# Editing a two-helix minibinder against NusB

Target, the transcription antitermination protein NusB from Geotoga petraea: MDISPVREFSFTILFQLNYRELNEEDIEFLIEENSKDAKLDQKSINQSKKYIQDLLSKREEIDNNIKKQLKNWKFERLGFVEKTSLRMGFYELEFKKNVPFKVAIDESIKLTKKYGEEKSIKFVNGLLDRFAKGIYSSNEG

Starting binder, 66 residues: MSEEERERKIRLIKFLLKQSGVTIRLAERFINSGEFTEEDREEAIDSLEDAIEYLEMIRELVEELQ

In silico complex, binder last:
Amino acid sequence: MDISPVREFSFTILFQLNYRELNEEDIEFLIEENSKDAKLDQKSINQSKKYIQDLLSKREEIDNNIKKQLKNWKFERLGFVEKTSLRMGFYELEFKKNVPFKVAIDESIKLTKKYGEEKSIKFVNGLLDRFAKGIYSSNEG
Amino acid sequence: MSEEERERKIRLIKFLLKQSGVTIRLAERFINSGEFTEEDREEAIDSLEDAIEYLEMIRELVEELQ
């Protein structure tokens, strides 16, 4: 089972959540509404639910890490596609260590390519690369 | 405009149209809350503001289509 369909469905839900903190019931509503058109089996939908729930449980840390990489750019002025792709990429880079960092970056770039503008691809790639260098090339010492 | 750029814009328009519809239904869900708390009001407004922004993005994309 390819995790990419799980990422794409998760992208759709996280896109709708934007900056909001919805309770579990409201997130379930969004998942249900979006699943009507998705050609995903229930196992994949459940995987997306777990992915989304885990990401949201770490959202403040993820967003703070994105803010650190933005320097002079305002976080709240990110477009929906950039913000969502960055949240997913930063989440995977920091918390999904079993996923190779190149895969995490490539998957976020694929989502940005599919739904974003051409200029967004370079922007998202640059931030993800810089964050990954801080995590994977640094020995903390 | 290349055919690839045109197809990508149309795909994004369709995605945003779908997102708008779902987000409007989310706003309706908060409005139909049994107690309709201050939090429900804030969430309904946030949902409507997101939908408005999606529609503005759609309008701009449609204007750019060749």
């Amino acid at each position: 089972m390819d995790i990419s369909p799980v990422r794409e469905f998760s992208f759709t839900i996280l896109f709708q959540l934007n900056y909001r903190e919805l309770n579990e019931e409201d997130i379930e509503f969004l998942i249900e509404e979006n699943s009507k058109d998705a050609k995903l089996d229930q196992k994949s939908i459940n995987q997306s639910k777990k992915y989304i729930q885990d990401l949201l449980s770490k959202r403040e840390e993820i967003d703070n890490n994105i803010k650190k990489q933005l320097k002079n750019w305002k976080f709240e002025r990110l477009g929906f596609v950039e913000k969502t792709s960055l949240r997913m990429g930063f989440y995977e880079l920091e918390f999904k260590k079993n996923v190779p960092f190149k895969v995490a970056i490539d998957e976020s770039i694929k989502l940005t390519k599919k739904y974003g503008e051409e200029k967004s691809i370079k922007f998202v790639n640059g931030l993800l690369d810089r964050f990954a260098k801080g995590i994977y090339s640094s020995n903390e010492g | 405009m290349s055919e690839e750029e045109r197809e990508r814009k149309i795909r994004l328009i369709k995605f945003l149209l779908k997102q708008s519809g779902v987000t409007i239904r989310l706003a309706e869900r908060f409005i139909n809350s049994g107690e309709f708390t201050e939090e429900d009001r804030e969430e309904a407004i946030d949902s409507l503001e997101d939908a408005i922004e999606y529609l503005e993005m759609i309008r701009e994309l449609v204007e750019e289509l060749q």

The site on NusB is mostly helical. Target residues Phe11, Thr12, Phe15 and Tyr115 form a largely nonpolar patch, with Gln16, Tyr19 and Arg20 nearby. Another stretch of the target sets Phe29 among the acidic Glu25, Asp26, Glu33 and Asp37. The binder's first helix spans both areas and reaches the target's loop at Gly116, while its second helix passes the target's Arg20 and Phe80.

All structures and outcomes here are computed, so each change in binding is a prediction and none is a measurement. Every round edits the baseline, meaning the best design so far.

## Round 1: R8Q, L12K and L16M

What happens when the first helix takes glutamine at 8, lysine at 12 and methionine at 16?

Prediction: The variant is a poorer predicted binder, and the starting design remains the baseline. Gln8 hydrogen bonds to more of the target's backbone, Lys12 only grazes the target, and Met16 lies against target Phe15 as leucine does. The second helix gains contact with target Tyr19 but loses packing on target Phe80 and a hydrogen bond to target Arg20. No single edit can be blamed.

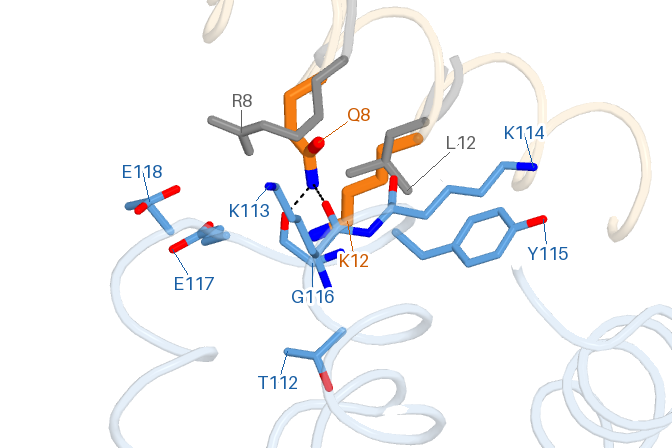
R8Q and L12K near target Lys113 to Glu118, with old side chains gray, new ones orange and target residues blue. These views use one predicted model apiece and draw its polar contacts as dashes; some don't hold up in repeat predictions, and the text doesn't count them.

## Round 2: F15L and E43N

How does the binder fare with leucine at 15 in the first helix and asparagine at 43 in the second?

Prediction: It is a comparable predicted binder, and neither edit is kept. The smaller Leu15 still covers target Thr12, Phe15 and Tyr115 but no longer reaches target Phe11. Position 43, now neutral, gives up its salt bridge and backbone hydrogen bond to target Arg20. New contacts, such as the binder's Leu12 against target Phe15, may offset those losses.

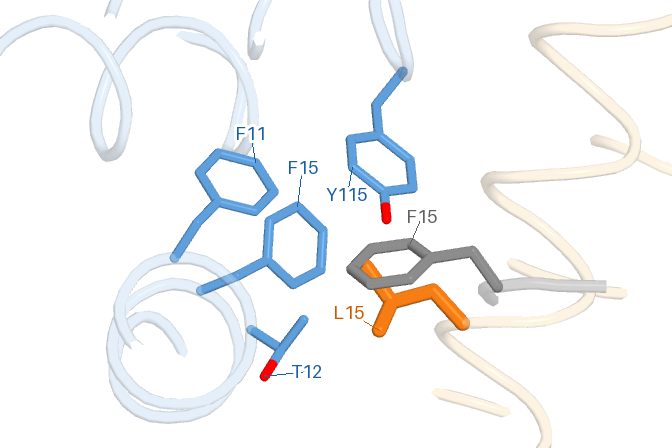
F15L among target Phe11, Thr12, Phe15 and Tyr115.

## Round 3: M57D

What comes of replacing Met57 in the second helix with aspartate?

Prediction: This gives a better predicted binder, and Asp57 enters the baseline. Methionine rests against target Phe80, whereas aspartate hydrogen bonds to target Tyr19. A carboxylate is a good acceptor for a tyrosine hydroxyl, which may explain the gain. The first helix also adjusts, forming hydrogen bonds from binder Gln19 to target Asn34 and from binder Thr23 to target Gln16.

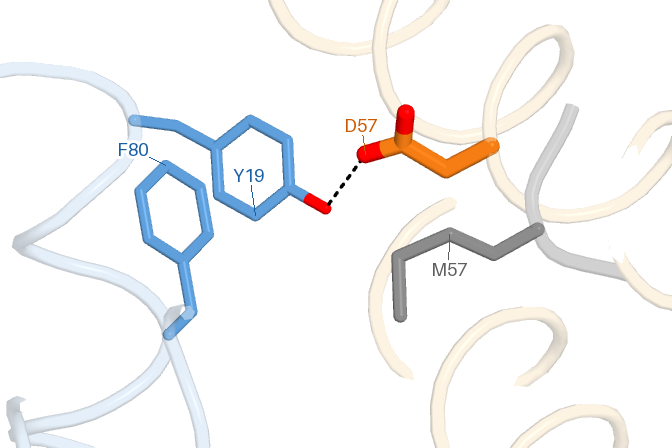
M57D with target Tyr19 and Phe80.

## Round 4: R29A, F30K and D57V

What if the first helix carries Ala29 and Lys30, and the second carries Val57?

Prediction: The result is a poorer predicted binder, so the baseline stands. Ala29 still touches target Phe29 but cannot make arginine's salt bridges to target Glu25 and Asp26. Val57 loses the hydrogen bond to target Tyr19 and finds no lasting partner. Lys30 does pair with target Asp26, apparently too little to compensate.

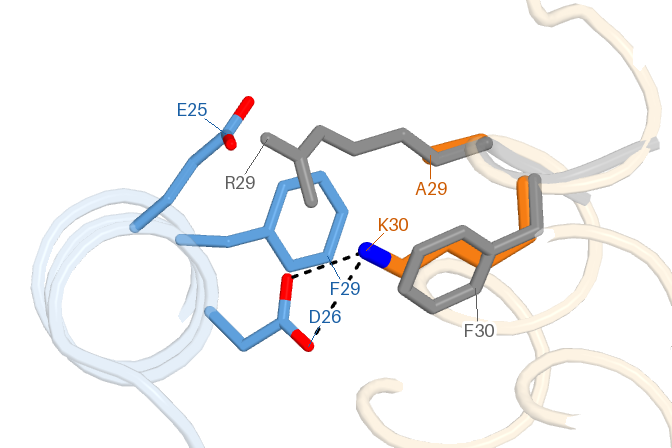
R29A and F30K beside target Glu25, Asp26 and Phe29.

## Round 5: L12I

Does it matter whether binder position 12 is leucine or its isomer isoleucine?

Prediction: Isoleucine makes a poorer predicted binder and is dropped. Both side chains sit against target Tyr115, so the contacts do not explain the difference. Isoleucine branches closer to the backbone and is generally less at home in a helix, which could contribute.

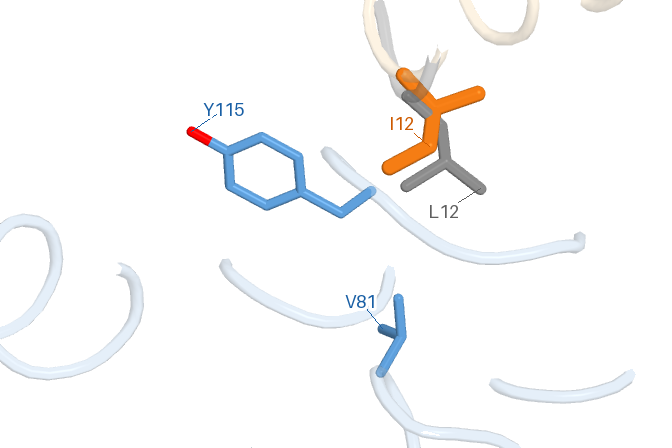
L12I with target Val81 and Tyr115.

## Round 6: R25Y, R29N and D57F

What is the effect of Tyr25 and Asn29 in the first helix, along with Phe57 in the second?

Prediction: This is a far poorer predicted binder, and it is discarded. The variant cannot be placed reliably on the target, so its contacts are unknown. The edits remove the arginines that pair with target Glu25, Asp26 and Glu33, plus the aspartate that bonds to target Tyr19. Losing these polar anchors together plausibly unsettles the interface.

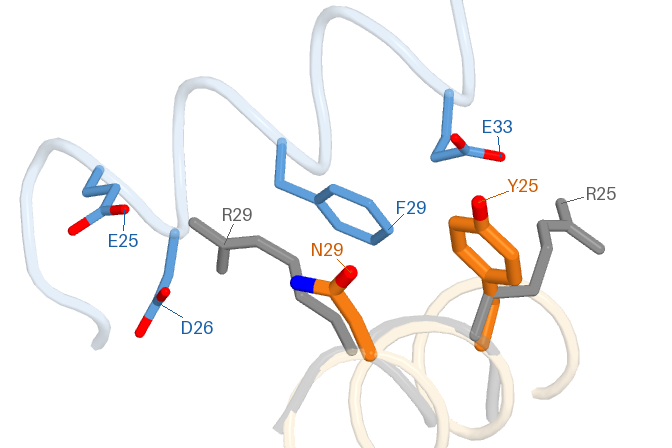
R25Y and R29N laid onto the baseline's pose, near target Glu25, Asp26, Phe29 and Glu33.

## Round 7: R25Q, D50E and Y54R

How do glutamine at 25, glutamate at 50 and arginine at 54 affect the binder?

Prediction: Together they yield a poorer predicted binder, and none is retained. Gln25 stays against target Phe29 but lacks the charge to pair with target Glu33. Glu50 preserves the salt bridge to target Arg20. Arg54 gains a hydrogen bond to target Gln16 as binder Thr23 loses its own. The missing ion pair is one possible cause, though it is not tested alone.

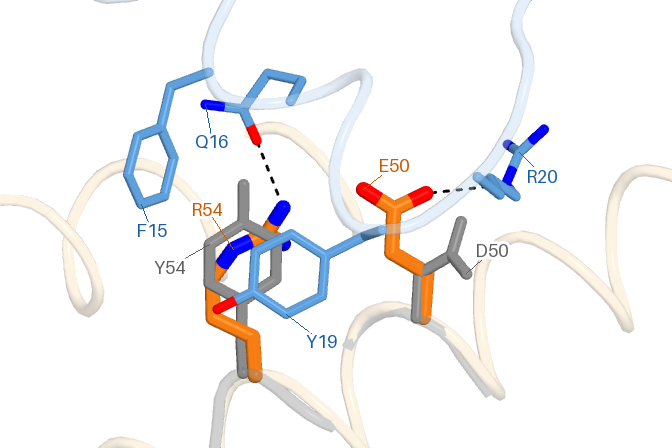
D50E and Y54R with target Phe15, Gln16, Tyr19 and Arg20.

## Round 8: R8Y

What does tyrosine do in place of Arg8, early in the first helix?

Prediction: The variant is about as good a predicted binder as the baseline, which keeps Arg8. Arginine hydrogen bonds to the backbone of target Gly116 and pairs with target Glu118. Tyrosine instead lies along target Tyr115, Gly116 and Glu117, seemingly an even trade of polar contacts for packing.

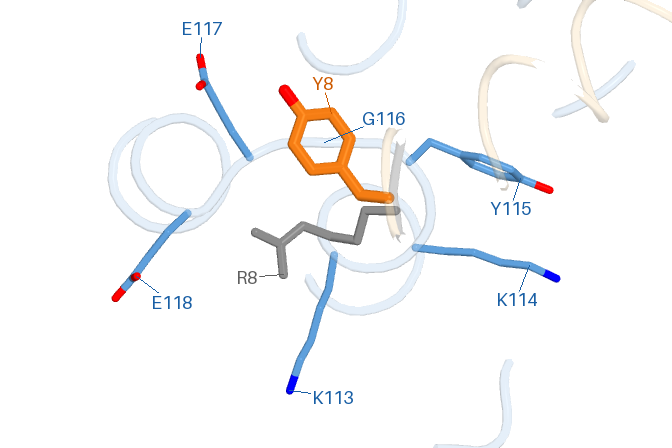
R8Y alongside target Lys113 to Glu118.

## Round 9: F15L and Y54M

What follows when two binder aromatics, Phe15 and Tyr54, become leucine and methionine?

Prediction: A better predicted binder results, and both edits join the baseline. Leu15 holds target Thr12, Phe15 and Tyr115 while releasing target Phe11. Met54 keeps contact with target Tyr19 and adds target Gln16. Nearby, binder Leu12 shifts from target Tyr115 to target Phe15 and Val81, and binder Leu16 reaches target Tyr19. Slimmer side chains may let the helices settle more snugly, but neither edit is isolated here.

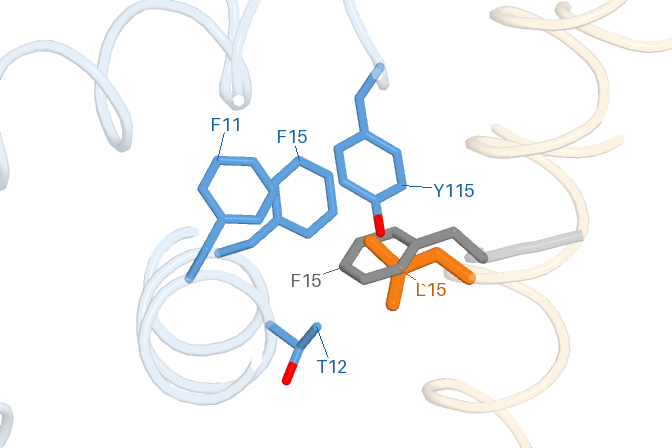
F15L facing target Phe11, Thr12, Phe15 and Tyr115.

## Round 10: M54L

How does leucine compare with methionine at position 54 of the second helix?

Prediction: With leucine the design is a poorer predicted binder, so Met54 stays. Leu54 touches target Tyr19 but not target Gln16. Binder Leu15 also loses target Phe15, and binder Leu16 loses target Tyr19. Since both side chains are nonpolar, methionine's longer, unbranched shape is probably what counts.

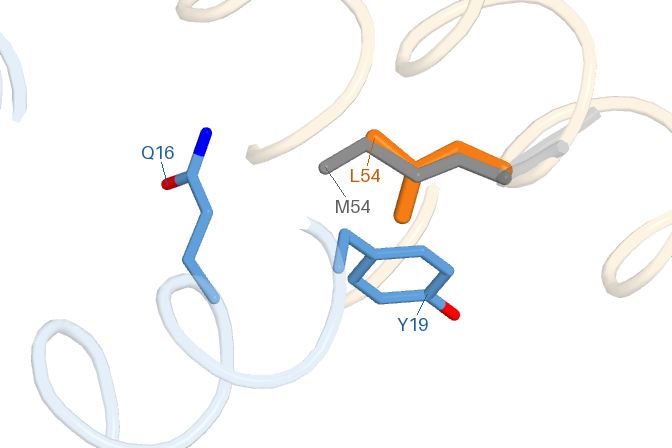
M54L with target Gln16 and Tyr19.

## Round 11: R8Q

What happens when the binder's Arg8 becomes glutamine with no other edit?

Prediction: It is a similar predicted binder, and the baseline is unchanged. Gln8 hydrogen bonds to the backbone of target Lys113 and Gly116 but forfeits the salt bridge to target Glu118. As with tyrosine in round 8, that ion pair appears replaceable.

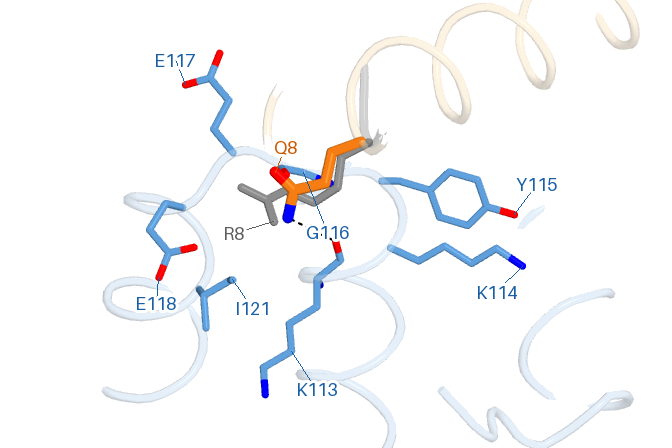
R8Q near target Lys113, Lys114, Gly116 and Glu118.

## Round 12: L16F

What does a phenylalanine ring do at position 16 of the first helix?

Prediction: It produces a poorer predicted binder, and Leu16 remains. Either residue contacts target Phe15 and Tyr19, and binder Gln19 even gains contact with target Phe15 in the variant. The contacts offer no clear reason, although a rigid ring may fit less comfortably beside these target aromatics.

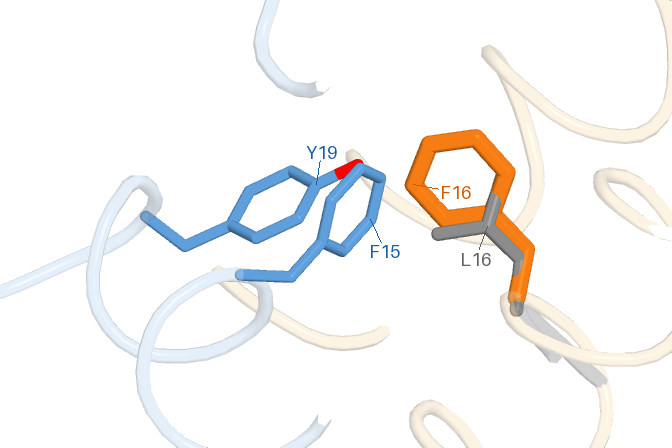
L16F beside target Phe15 and Tyr19.

## Round 13: R8K, K18R and S47P

What if the first helix takes Lys8 and Arg18 while the second takes Pro47?

Prediction: The design is a much poorer predicted binder and is set aside. Lys8 has just a hydrogen bond to the backbone of target Lys113. Arg18 only brushes target Asn34 and Asp37, where lysine makes a hydrogen bond and a salt bridge. Target Arg20 loses its bonds to binder positions 43 and 47. Proline lacks the backbone NH that a helix relies on and may distort this one, though its share of the loss is unknown.

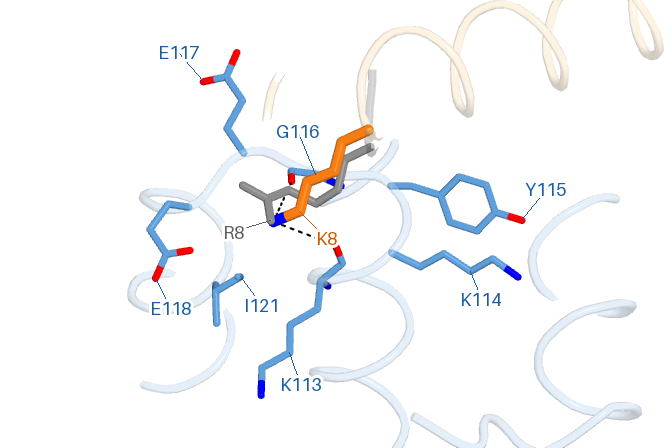
R8K with target Lys113, Lys114, Gly116 and Glu118.

## Round 14: L26M

How does methionine serve in place of Leu26 in the first helix?

Prediction: The two designs are roughly equal predicted binders, and Leu26 is retained. Methionine keeps the contacts with target Asp26 and Phe29 and extends to target Leu30. Binder Arg25, however, comes away from target Phe29, so gain and loss may cancel.

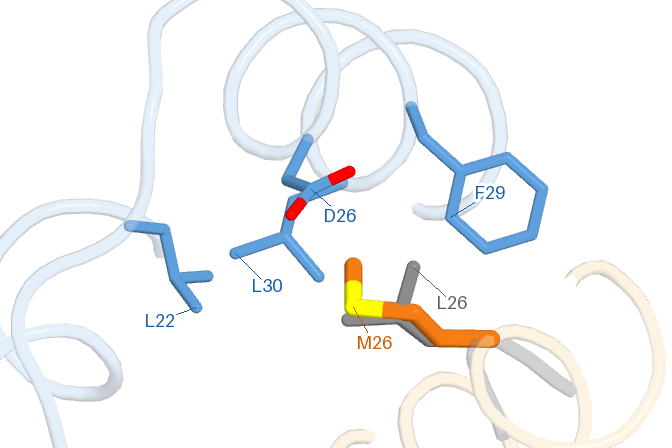
L26M among target Leu22, Asp26, Phe29 and Leu30.

## Round 15: V22A and M54Y

What results from alanine at binder position 22 and a return to tyrosine at 54?

Prediction: The pair makes a far poorer predicted binder, and the baseline holds. Val22 nestles against target Leu30 and Glu33, which the shorter alanine hardly reaches. Tyr54 still contacts target Gln16 and Tyr19 and adds a hydrogen bond to the former, but binder Lys18 loses its salt bridge to target Asp37. A gap at 22 and extra bulk at 54 could both contribute.

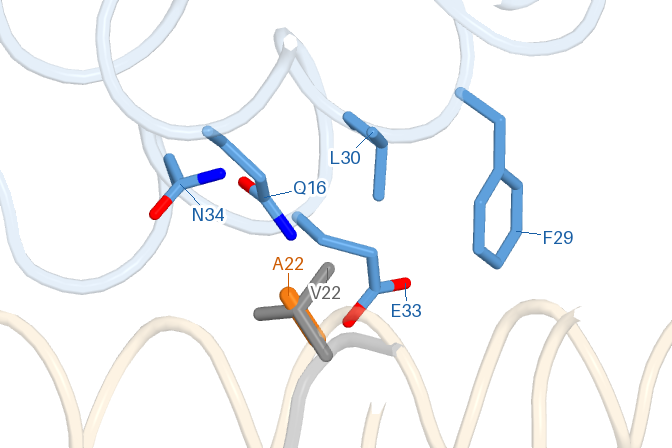
V22A with target Gln16, Phe29, Leu30, Glu33 and Asn34.

## Round 16: E5L, L26Y and M54F

How does the binder respond to leucine at 5, tyrosine at 26 and phenylalanine at 54?

Prediction: It becomes a much poorer predicted binder, and the edits are dropped. Position 5 scarcely meets the target either way. Tyr26 adds a hydrogen bond to target Asp26, Phe54 has the same partners as methionine, and binder Arg25 leaves target Phe29. These modest changes do not account for so large a fall; the two rings may fit awkwardly.

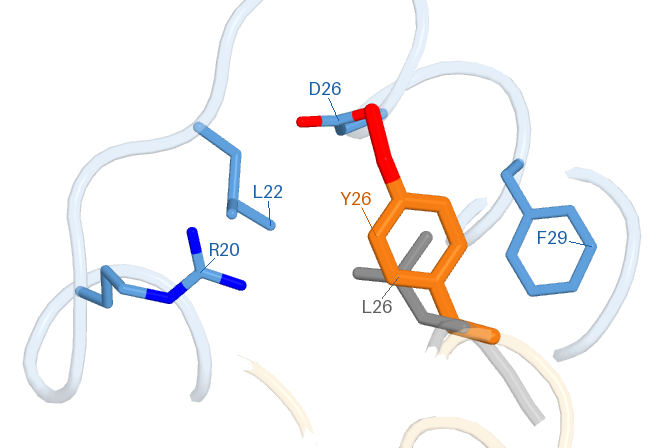
L26Y near target Arg20, Leu22, Asp26 and Phe29.

## Round 17: R29L, D50P and D57E

What do Leu29 in the first helix and Pro50 and Glu57 in the second bring?

Prediction: They give a far poorer predicted binder, leaving the baseline as it is. Leu29 loses the salt bridge to target Glu25, and Pro50 loses the one to target Arg20, while Glu57 keeps the hydrogen bond to target Tyr19. Binder Leu12 and Leu16 also lose packing. The missing ion pairs and a proline within a helix are the likeliest causes.

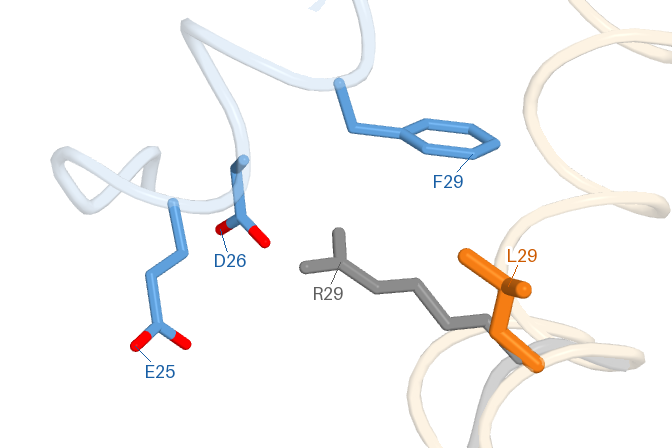
R29L beside target Glu25, Asp26 and Phe29.

## Round 18: L12K, Q19A and F30Y

What happens with lysine at 12, alanine at 19 and tyrosine at 30, all in the first helix?

Prediction: This variant is a better predicted binder and becomes the baseline. Lys12 stays against target Val81 but leaves target Phe15. Ala19 still touches target Gln16, without glutamine's hydrogen bond to the backbone of target Thr12. Tyr30 keeps its ring against target Asp26 and adds a hydrogen bond to it. That bond is a plausible source of the gain, but the credit belongs to the three edits together.

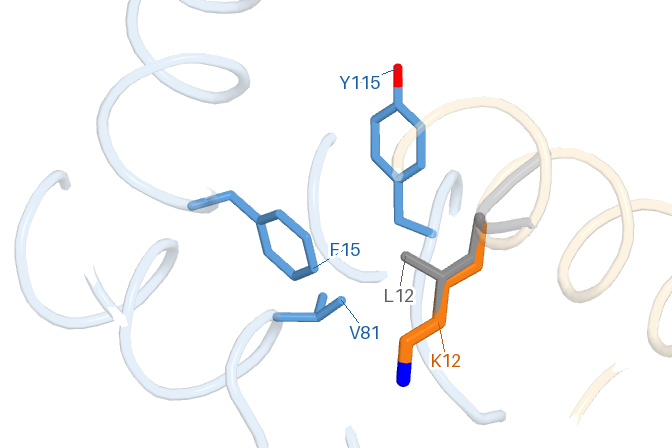
L12K with target Phe15, Val81 and Tyr115.

## Round 19: D50Y

What is the effect of tyrosine in place of Asp50 in the second helix?

Prediction: This one edit makes a far poorer predicted binder, so Asp50 stays. Tyrosine lies against target Tyr19 and Arg20 but cannot form aspartate's salt bridge with the arginine. Binder Thr23 and Met54 also lose hold of target Gln16. The position seems to need a negative charge, and the ring's bulk may disturb its neighbors.

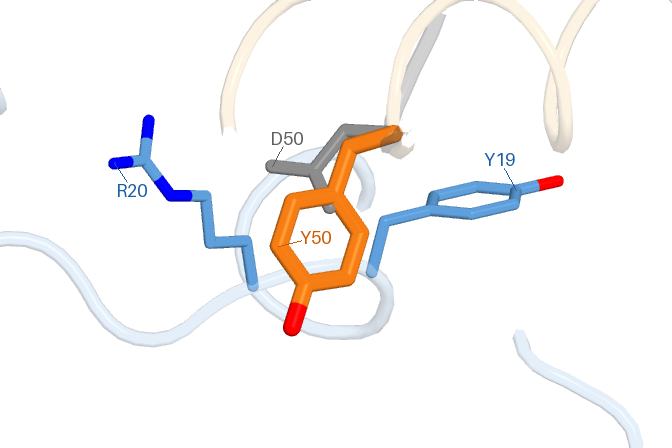
D50Y with target Tyr19 and Arg20.

## The design with L12K, F15L, Q19A, F30Y, Y54M and M57D

The best design overall carries the edits from rounds 3, 9 and 18. It is a far better predicted binder than the start, and its interface is modelled with confidence.

Final sequence: MSEEERERKIRKIKLLLKASGVTIRLAERYINSGEFTEEDREEAIDSLEDAIEMLEDIRELVEELQ

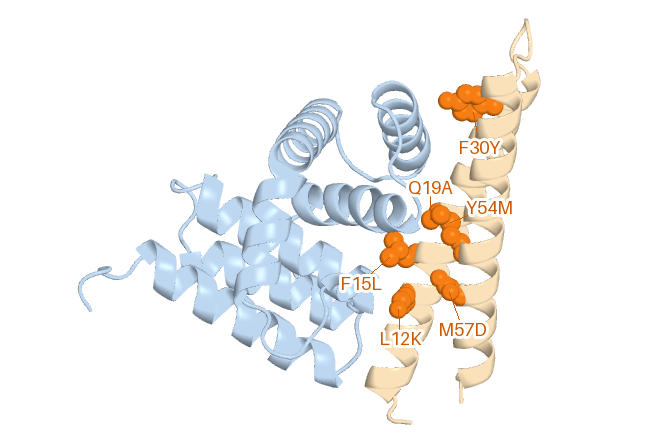
The whole final complex, with the target pale blue, the binder pale orange and the side chains that differ from the start as orange spheres.

## What does NusB want from a binder?

On the second helix, the predictions favor two acids around a flexible nonpolar residue: Asp50 for target Arg20, Asp57 for target Tyr19, and Met54 against target Gln16 and Tyr19. Each has support from a single-edit round. Binder Glu43 and Ser47 add further bonds to target Arg20.

On the first helix, they favor medium-sized nonpolar side chains at the center, with Leu15 and Leu16 around target Phe15, Val22 by target Leu30, and leucine or methionine at 26 by target Phe29. The binder's positive Lys18, Arg25 and Arg29 pair with target Asp37, Glu33 and Glu25, and its Tyr30 bonds to target Asp26, although the evidence for these, and for positions 15 and 22, comes from combined edits. Position 8 tolerates arginine, glutamine or tyrosine.

The predictions argue against isoleucine at 12, phenylalanine at 16, tyrosine at 50 and leucine at 54. With less certainty about individual edits, they also disfavor proline in the second helix, a ring at 54, a smaller residue at 22 and removal of the positive charges that face the target's acidic stretch.